Engineer: A loop phenylalanine sits among several leucines at this site on a peptidyl-prolyl cis-trans isomerase from Pseudomonadota. The target sequence is: MNDKLRRVQPGDTLTLHFAVRINGGAEVDSSFGAAPITLTLGDGTLTPNLEQWLMGIAPGERHVFQLDPWQAFGEHNPELVQALPLSDFPSDEPPRADSVVEFSLPNGSTLAGRILALTDTHASVDFNHLLAGLPIEFEVEIVEICRQPGD

Our 92-residue minibinder starts as: SNMSFKDVMKLIALGYDTYEKEYKKTGDAKEAMKKALDVIFEVLPGVTEKDKQELYKLGIEQIEKSPNPEDPDSILFIFLEIALYLMKKYNQ

The two are predicted to dock like this:
């Protein structure tokens, strides 16, 4: 009886399948066709925006959500688009439009940016999340809710 | 005079490293963010008090939205926003 009433709650550990698609477009990420993934809500595996859509789903349910950008990966922030001199790029390869370039920080971390356009002297680099500003189709199937008894 | 993207990358690294160090000591993400910003403002003279308050607000709000205060990518992104804000102000 209680298992039929179990639904996703904040803090749950879940086993699930998911897919993220650009609305009407390419599939960007998916667990379908492989093993389901395990995550604990709040652990950063999914953004808070995506996690809210999991609330109240029961094991065995499969849902497809149509999300506006603010409901998914956020609006595109034009302040994160920067014109960088070509001298700031790795010298091994010139940047190409629509490619992704990684910048190494002094501490060994990396930042990724997508090249939007080039001039003779500069490249326009977009540091937004790849999916920022895009409407998203979010498909989920809850396989199991791994909740401690009494919680 | 002008702040380059190389300077931005230095600020991101400084902020992230300070945040990580302070968070490991205390487990307090908001205080770690505040300390990291204090260190950034120490190396960048001339940031107005108005801009400092805006950046404290931005950093704290982003920490409050983050489900995992230890996620490196989320924290690096916060400092990217902060450093680009500073670059824009310096280059005016």
């Amino acid at each position: 009886m209680n298992d039929k009433l179990r639904r996703v709650q904040p803090g749950d550990t879940l086993t699930l399948h998911f897919a993220v698609r650009i609305n009407g477009g390419a599939e960007v990420d998916s667990s379908f066709g492989a093993a389901p993934i395990t995550l604990t809500l709040g652990d950063g595996t999914l953004t808070p925006n995506l996690e809210q859509w999991l609330m109240g789903i029961a094991p065995g349910e499969r849902h497809v959500f149509q999300l506006d950008p603010w409901q998914a990966f956020g609006e595109h922030n034009p302040e994160l688009v920067q014109a960088l001199p070509l001298s700031d790029f790795p010298s091994d390869e010139p940047p190409r439009a629509d490619s992704v370039v990684e910048f190494s920080l002094p501490n060994g971390s990396t930042l990724a940016g997508r090249i939007l356009a080039l001039t003779d002297t500069h490249a326009s680099v977009d540091f937004n999340h790849l999916l920022a500003g895009l409407p998203i189709e979010f498909e989920v199937e809850i396989v199991e809710i791994c909740r401690q008894p009494g919680d | 005079s002008n702040m380059s993207f190389k300077d931005v990358m230095k600020l991101i690294a400084l902020g992230y490293d300070t945040y990580e160090k302070e968070y490991k000591k205390t487990g307090d993400a908001k205080e770690a963010m505040k300390k990291a910003l204090d260190v950034i403002f120490e190396v960048l003279p001339g940031v107005t008090e108005k801009d400092k308050q805006e950046l404290y607000k931005l950093g704290i709000e982003q920490i409050e939205k983050s489900p995992n205060p230890e996620d490196p990518d989320s924290i690096l992104f916060i400092f990217l926003e902060i450093a680009l804000y500073l670059m824009k102000k310096y280059n005016q």

How do they meet?

Analyst: Structures and binding effects here are all computed judgments of a modelled interface, not measurements. That phenylalanine is the target's F127. The binder's first helix lies against target F103, L105 and N107, its fourth against target E79, L80 and L111, and both reach F127. A binder loop meets target P48.

Engineer: What do K10N, I12F and L76F do?

Analyst: The mutant ranks far worse. In the first helix, N10 stays peripheral and F12 still meets target L105. In the fourth, F76 moves from target S109 to L111. Extra bulk may disturb the fit, but the contacts don't settle it.

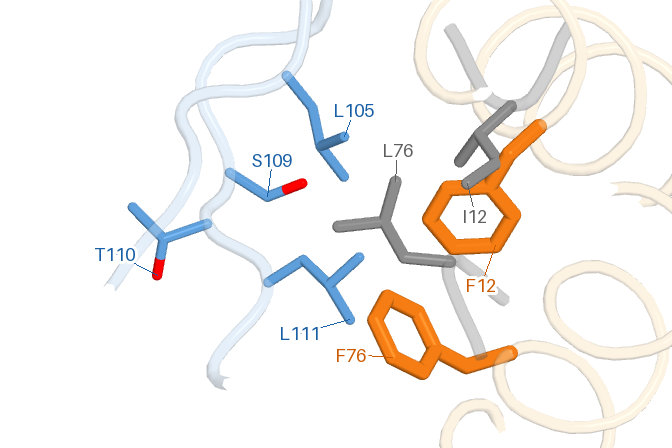
L76F and I12F near target L105, S109 and L111, with old side chains gray, new ones orange and target residues blue. Throughout, dashed lines are the polar contacts of just the one model drawn; only those that persist from model to model count as bonds in the text.

Engineer: And P67Q, L84K and K88E?

Analyst: Predicted binding is much weaker, with no reliable placement. Binder P67 had touched target P48, binder L84 target L80 and Q82, and binder K88 formed a salt bridge with target E79. Charging a hydrophobic contact and facing acid with acid could both hurt.

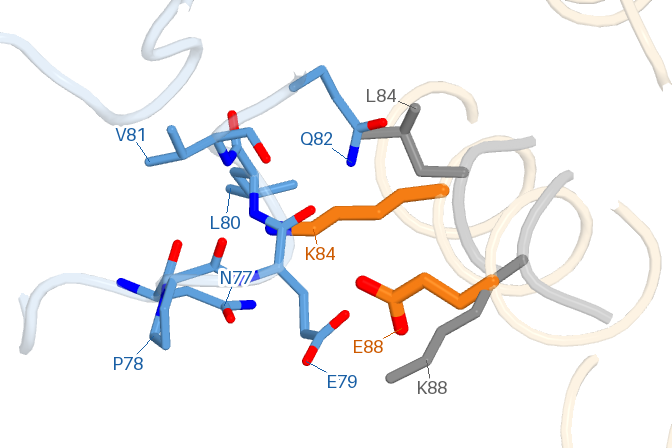
L84K and K88E, laid onto the earlier pose, near target E79, L80 and Q82.

Engineer: What about K10I, E81F and L84Q?

Analyst: This ranks far worse, and its pose is uncertain. Binder K10 and E81 only grazed the target, so losing the leucine beside target L80 is a plausible cause.

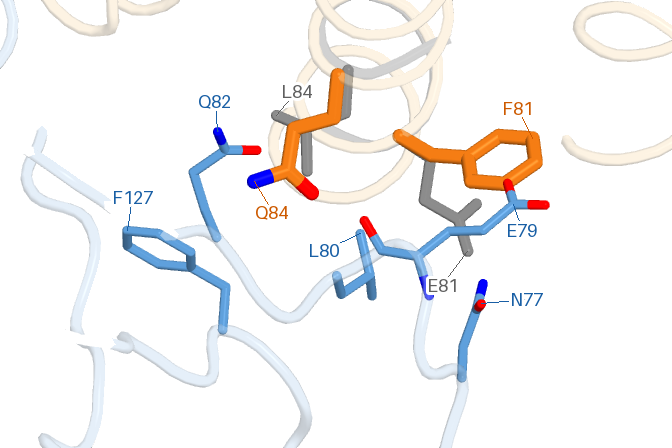
L84Q and E81F near target N77, L80 and Q82.

Engineer: F77L with L84F?

Analyst: The pair is predicted to bind more tightly and becomes the baseline. Binder L77 still touches target L80, while F84 keeps target L80 and Q82 and adds F127. Binder E81 gains a hydrogen bond to target N77. The larger ring may fill the space better, though neither swap is isolated.

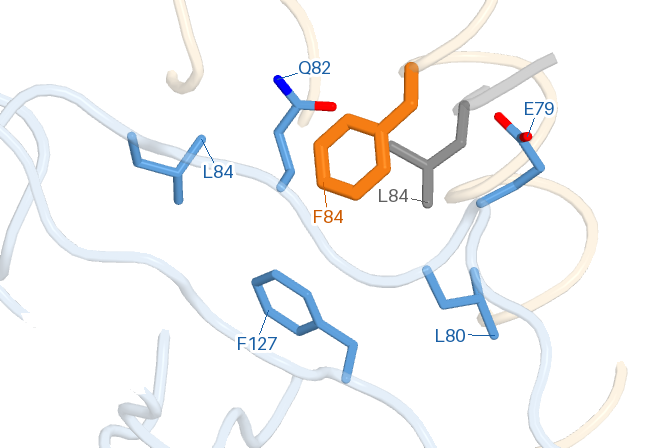
L84F near target L80, Q82 and F127.

Engineer: Then D17E, F84L and K88I?

Analyst: The modelled interaction gets much weaker. The longer E17 loses its hydrogen bond to target N107, leucine falls short of target F127, and I88 cannot make the salt bridge to target E79.

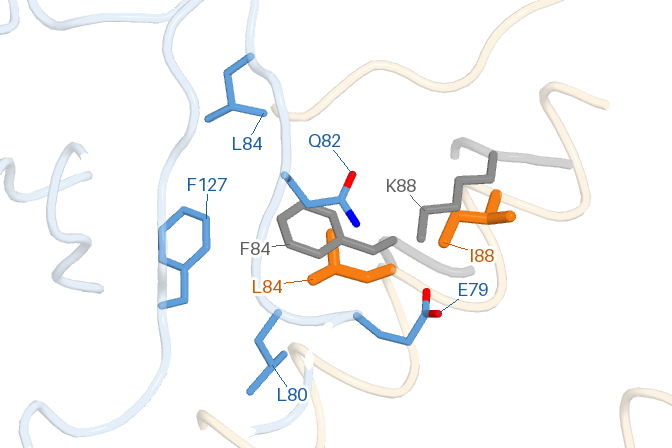
F84L and K88I near target E79, Q82 and F127.

Engineer: How do E81Y, F84H and K88F fare?

Analyst: They rank far worse, with no dependable pose. The swaps remove the side chains bonding to target N77 and E79, and put a more polar ring where phenylalanine met target F127.

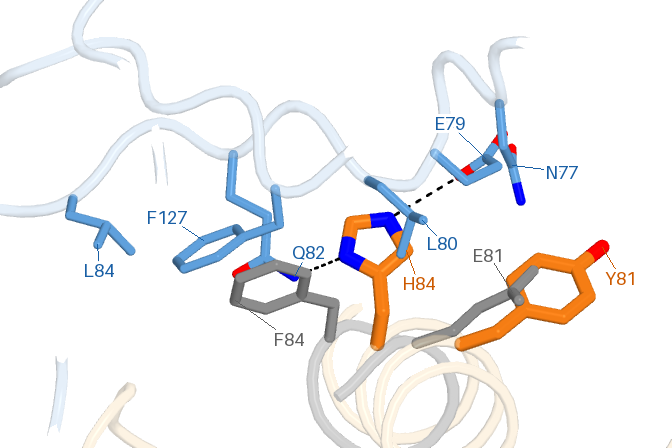
F84H and E81Y near target N77, L80 and F127.

Engineer: M9R, D17S and E81R?

Analyst: The mutant is predicted to bind far worse. R9 keeps methionine's contacts with target F103 and L105 and adds a hydrogen bond to the target's S104 backbone. R81 pairs with target E79, but binder K88 loses that bridge, and the hydrogen bonds to target N77 and N107 go. The new bonds apparently don't compensate.

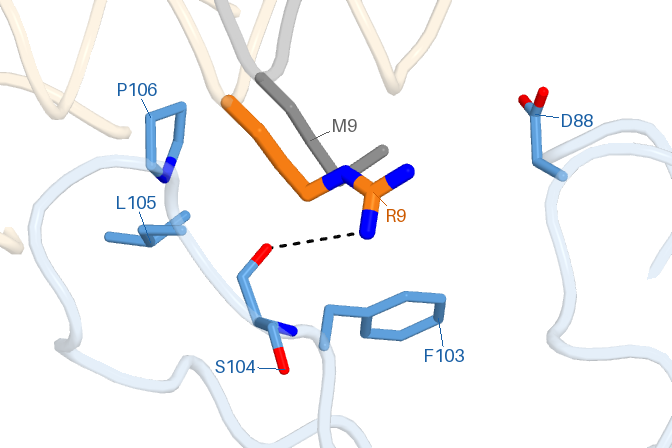
M9R near target F103, S104 and L105.

Engineer: What happens with I12V, S66T and N68V?

Analyst: It ranks better, and all three carry forward. V12 keeps target L105, and T66 makes no lasting contact. In the loop, N68 only brushed target P48, whereas V68 nestles against P48, N49 and Q52, and binder P67 shifts to target W70. A compact nonpolar group seems to suit this patch.

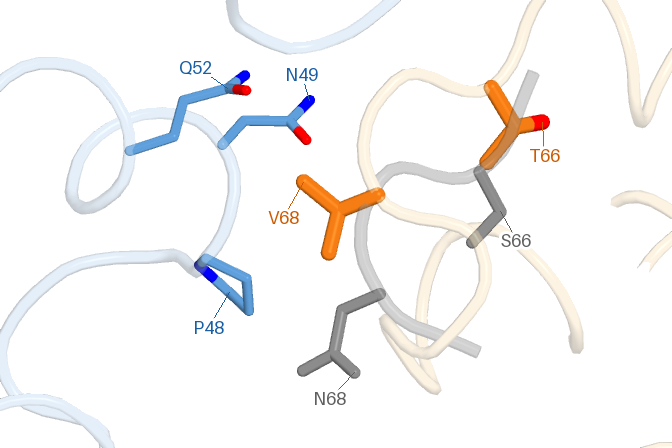
N68V and S66T near target P48, N49 and Q52.

Engineer: And M9I, L80K and E81P?

Analyst: Predicted binding weakens sharply, and no placement is trustworthy. Binder L80 had sat among target L80, L111 and F127, an unwelcoming place for charge. Proline could also distort the fourth helix.

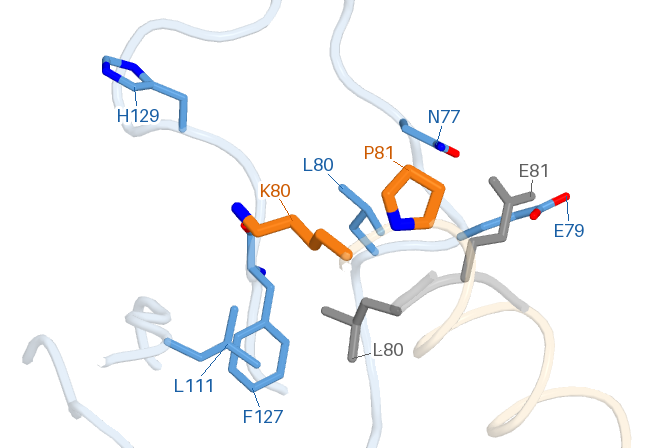
L80K and E81P near target L80, L111 and F127.

Engineer: L80R with K88Y?

Analyst: The pair ranks far worse, again without a credible pose. Arginine brings charge to that same hydrophobic cluster, and tyrosine gives up the salt bridge to target E79. Either could be responsible.

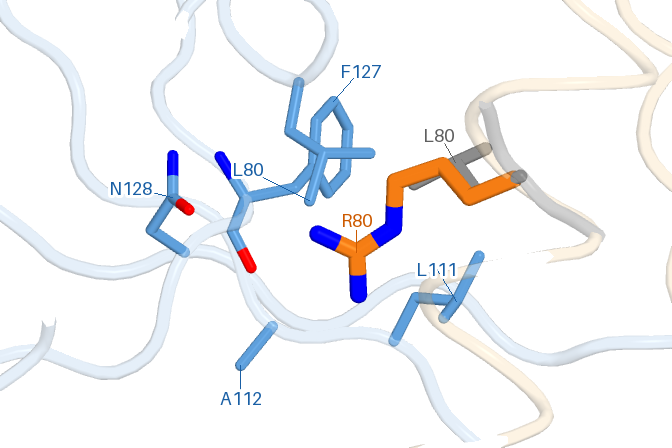
L80R, laid onto the earlier pose, near target L80, L111 and F127.

Engineer: What about T48S, S74A and E81D?

Analyst: The modelled interaction gets stronger, making this the baseline. Binder positions 48 and 74 have no persistent target contact before or after. D81 keeps the hydrogen bond to target N77 but no longer leans on target E79. Separating two acids may help, though that is an inference.

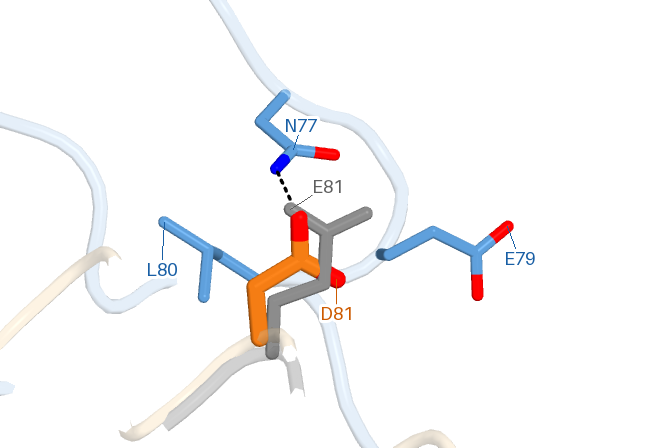
E81D near target N77, E79 and L80.

Engineer: M9L, L77P and D81R?

Analyst: This is predicted to bind much more weakly. L9 sits closer to target F103 and L105, and R81 trades the target N77 hydrogen bond for a bridge to E79. P77 nearly loses target L80, as binder F84 does entirely, perhaps because proline disrupts the helix.

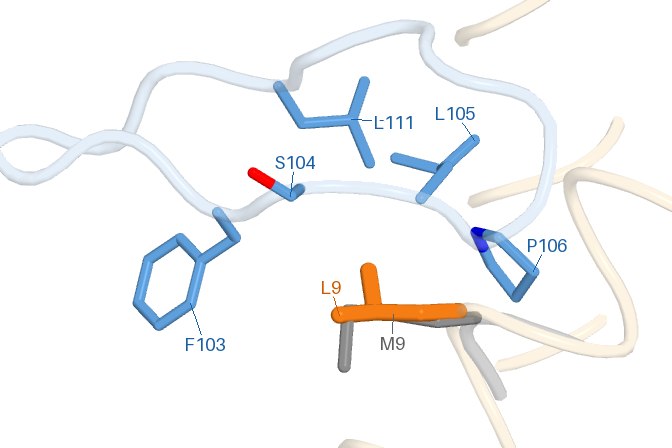
M9L near target F103, L105 and L111.

Engineer: How about K10R and F84M?

Analyst: The mutant ranks far worse. R10, like lysine, only skims target P106. M84 retains target Q82 and F127 but loses L80, suggesting that a flexible chain covers this surface less well than a ring.

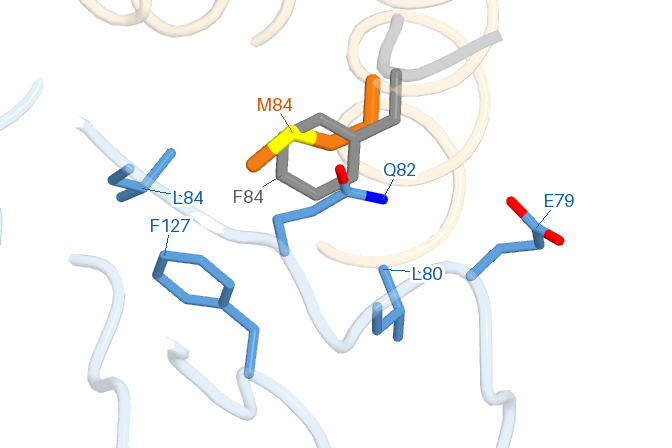
F84M near target L80, Q82 and F127.

Engineer: F5Y and V68W?

Analyst: The modelled interaction gets far weaker, and the pose shifts. Binder F5 had touched target L84, D88, F103 and F127. Y5 instead meets target F89, V101 and G113, hydrogen-bonding to the G113 backbone. W68 loses target P48 and Q52. Either larger side chain may fit the original arrangement poorly.

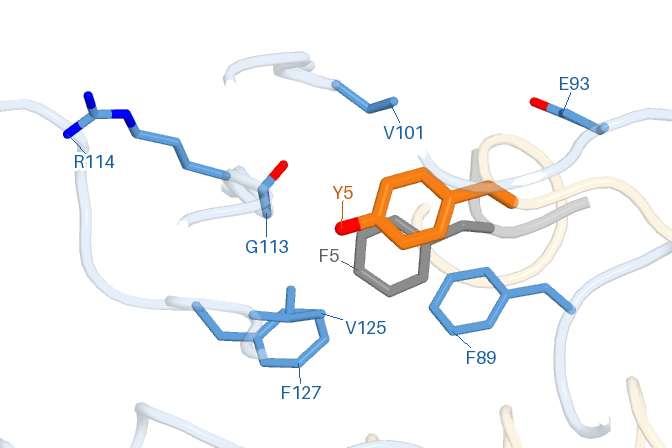
F5Y, with the old binder laid onto the new pose, near target F89, V101 and G113.

Engineer: And P67E, V68G and D81N?

Analyst: That ranks worse. E67 gains hydrogen bonds to target N49 but leaves W70. Glycine has no side chain to cover target P48 and Q52, and N81 loses the hydrogen bond to target N77.

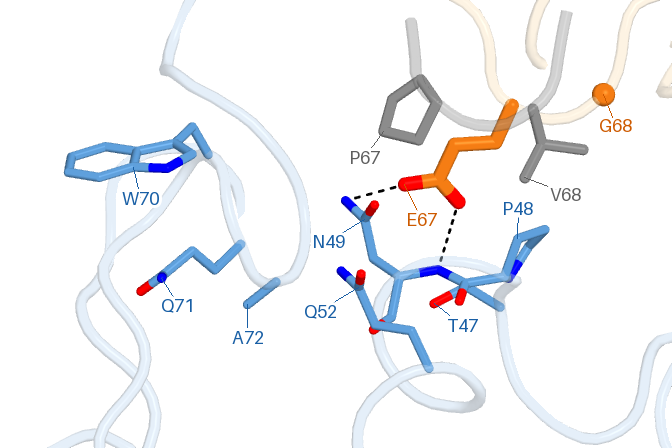
P67E and V68G near target P48, N49, Q52 and W70.

Engineer: What do F5Q, A13V and F84L give?

Analyst: Much weaker predicted binding, and an unresolved placement. Both binder rings touching target F127 are gone, and valine may crowd the spot where A13 met target L105, P106 and N107.

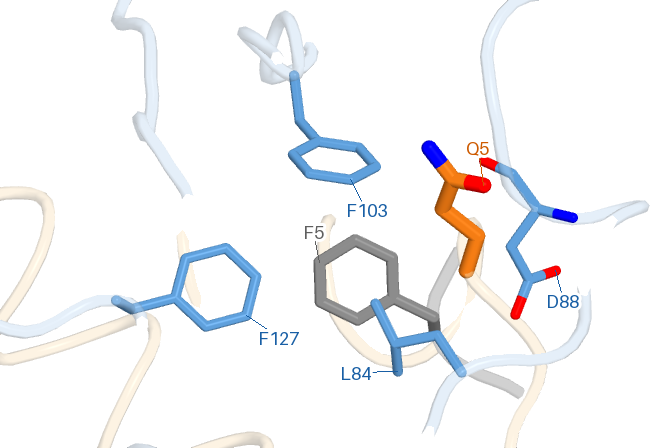
F5Q, laid onto the earlier pose, near target L84, F103 and F127.

Engineer: M9I, D71E and K88E?

Analyst: The mutant is predicted to bind far worse. I9 gains a firmer contact with target L105, but in the loop E71 slips away from target P48. E88 replaces the salt bridge with a like charge near target E79, which probably repels.

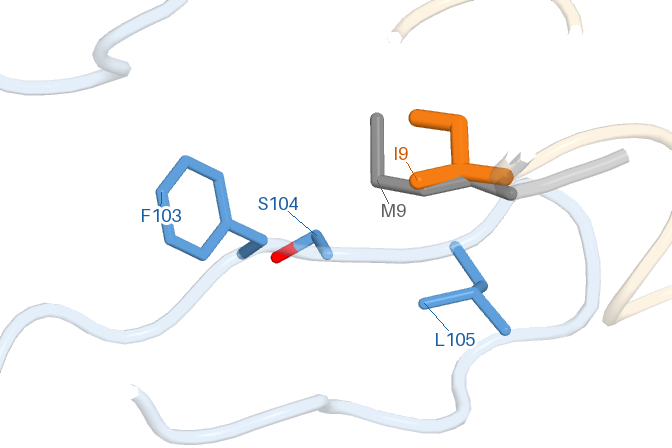
M9I near target F103, S104 and L105.

Engineer: M9L, F84I and Y90A?

Analyst: It ranks far worse. L9 touches the target only lightly, and binder position 90 stays clear of it. I84 keeps target Q82 but loses L80 and F127, again suggesting that the ring's reach matters.

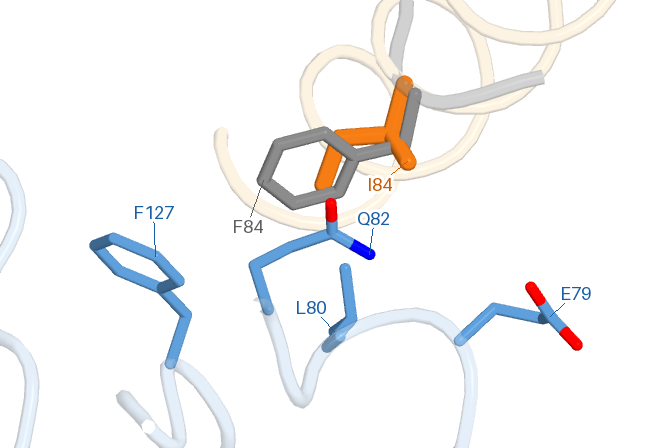
F84I near target L80, Q82 and F127.

Engineer: Which design comes out on top?

Analyst: The one combining I12V, T48S, S66T, N68V, S74A, F77L, E81D and L84F. It ranks far better than the start, with a confidently predicted interface. Its sequence is: SNMSFKDVMKLVALGYDTYEKEYKKTGDAKEAMKKALDVIFEVLPGVSEKDKQELYKLGIEQIEKTPVPEDPDAILLIFLDIAFYLMKKYNQ

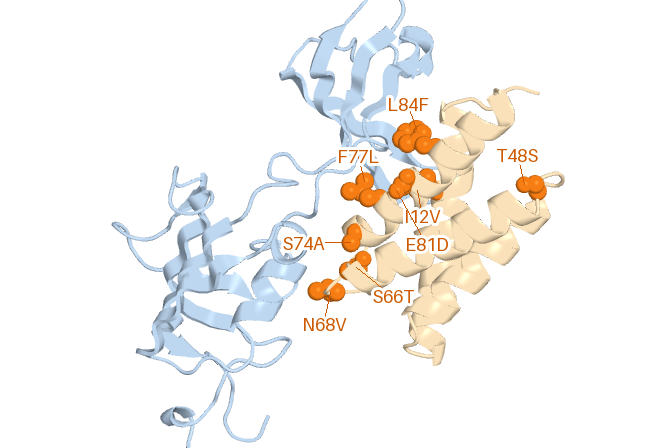
The final complex, with the target pale blue, the binder pale orange and changed side chains as orange spheres.

Engineer: So what does this target want?

Analyst: Swaps came in groups, so individual roles are inferred. The predictions favor phenylalanines at binder positions 5 and 84 and leucine at 80, all meeting target F127. They favor modest nonpolar side chains at binder 12 and 13 by target L105 and at 77 by target L80, plus binder P67 and V68 against target W70 and P48. Around these, binder D17 and D81 hydrogen-bond to target N107 and N77, and binder K88 pairs with target E79. They disfavor charge at binder 80, polar or non-aromatic replacements for F84, an acid at 88, bulk at 68 and proline within the fourth helix.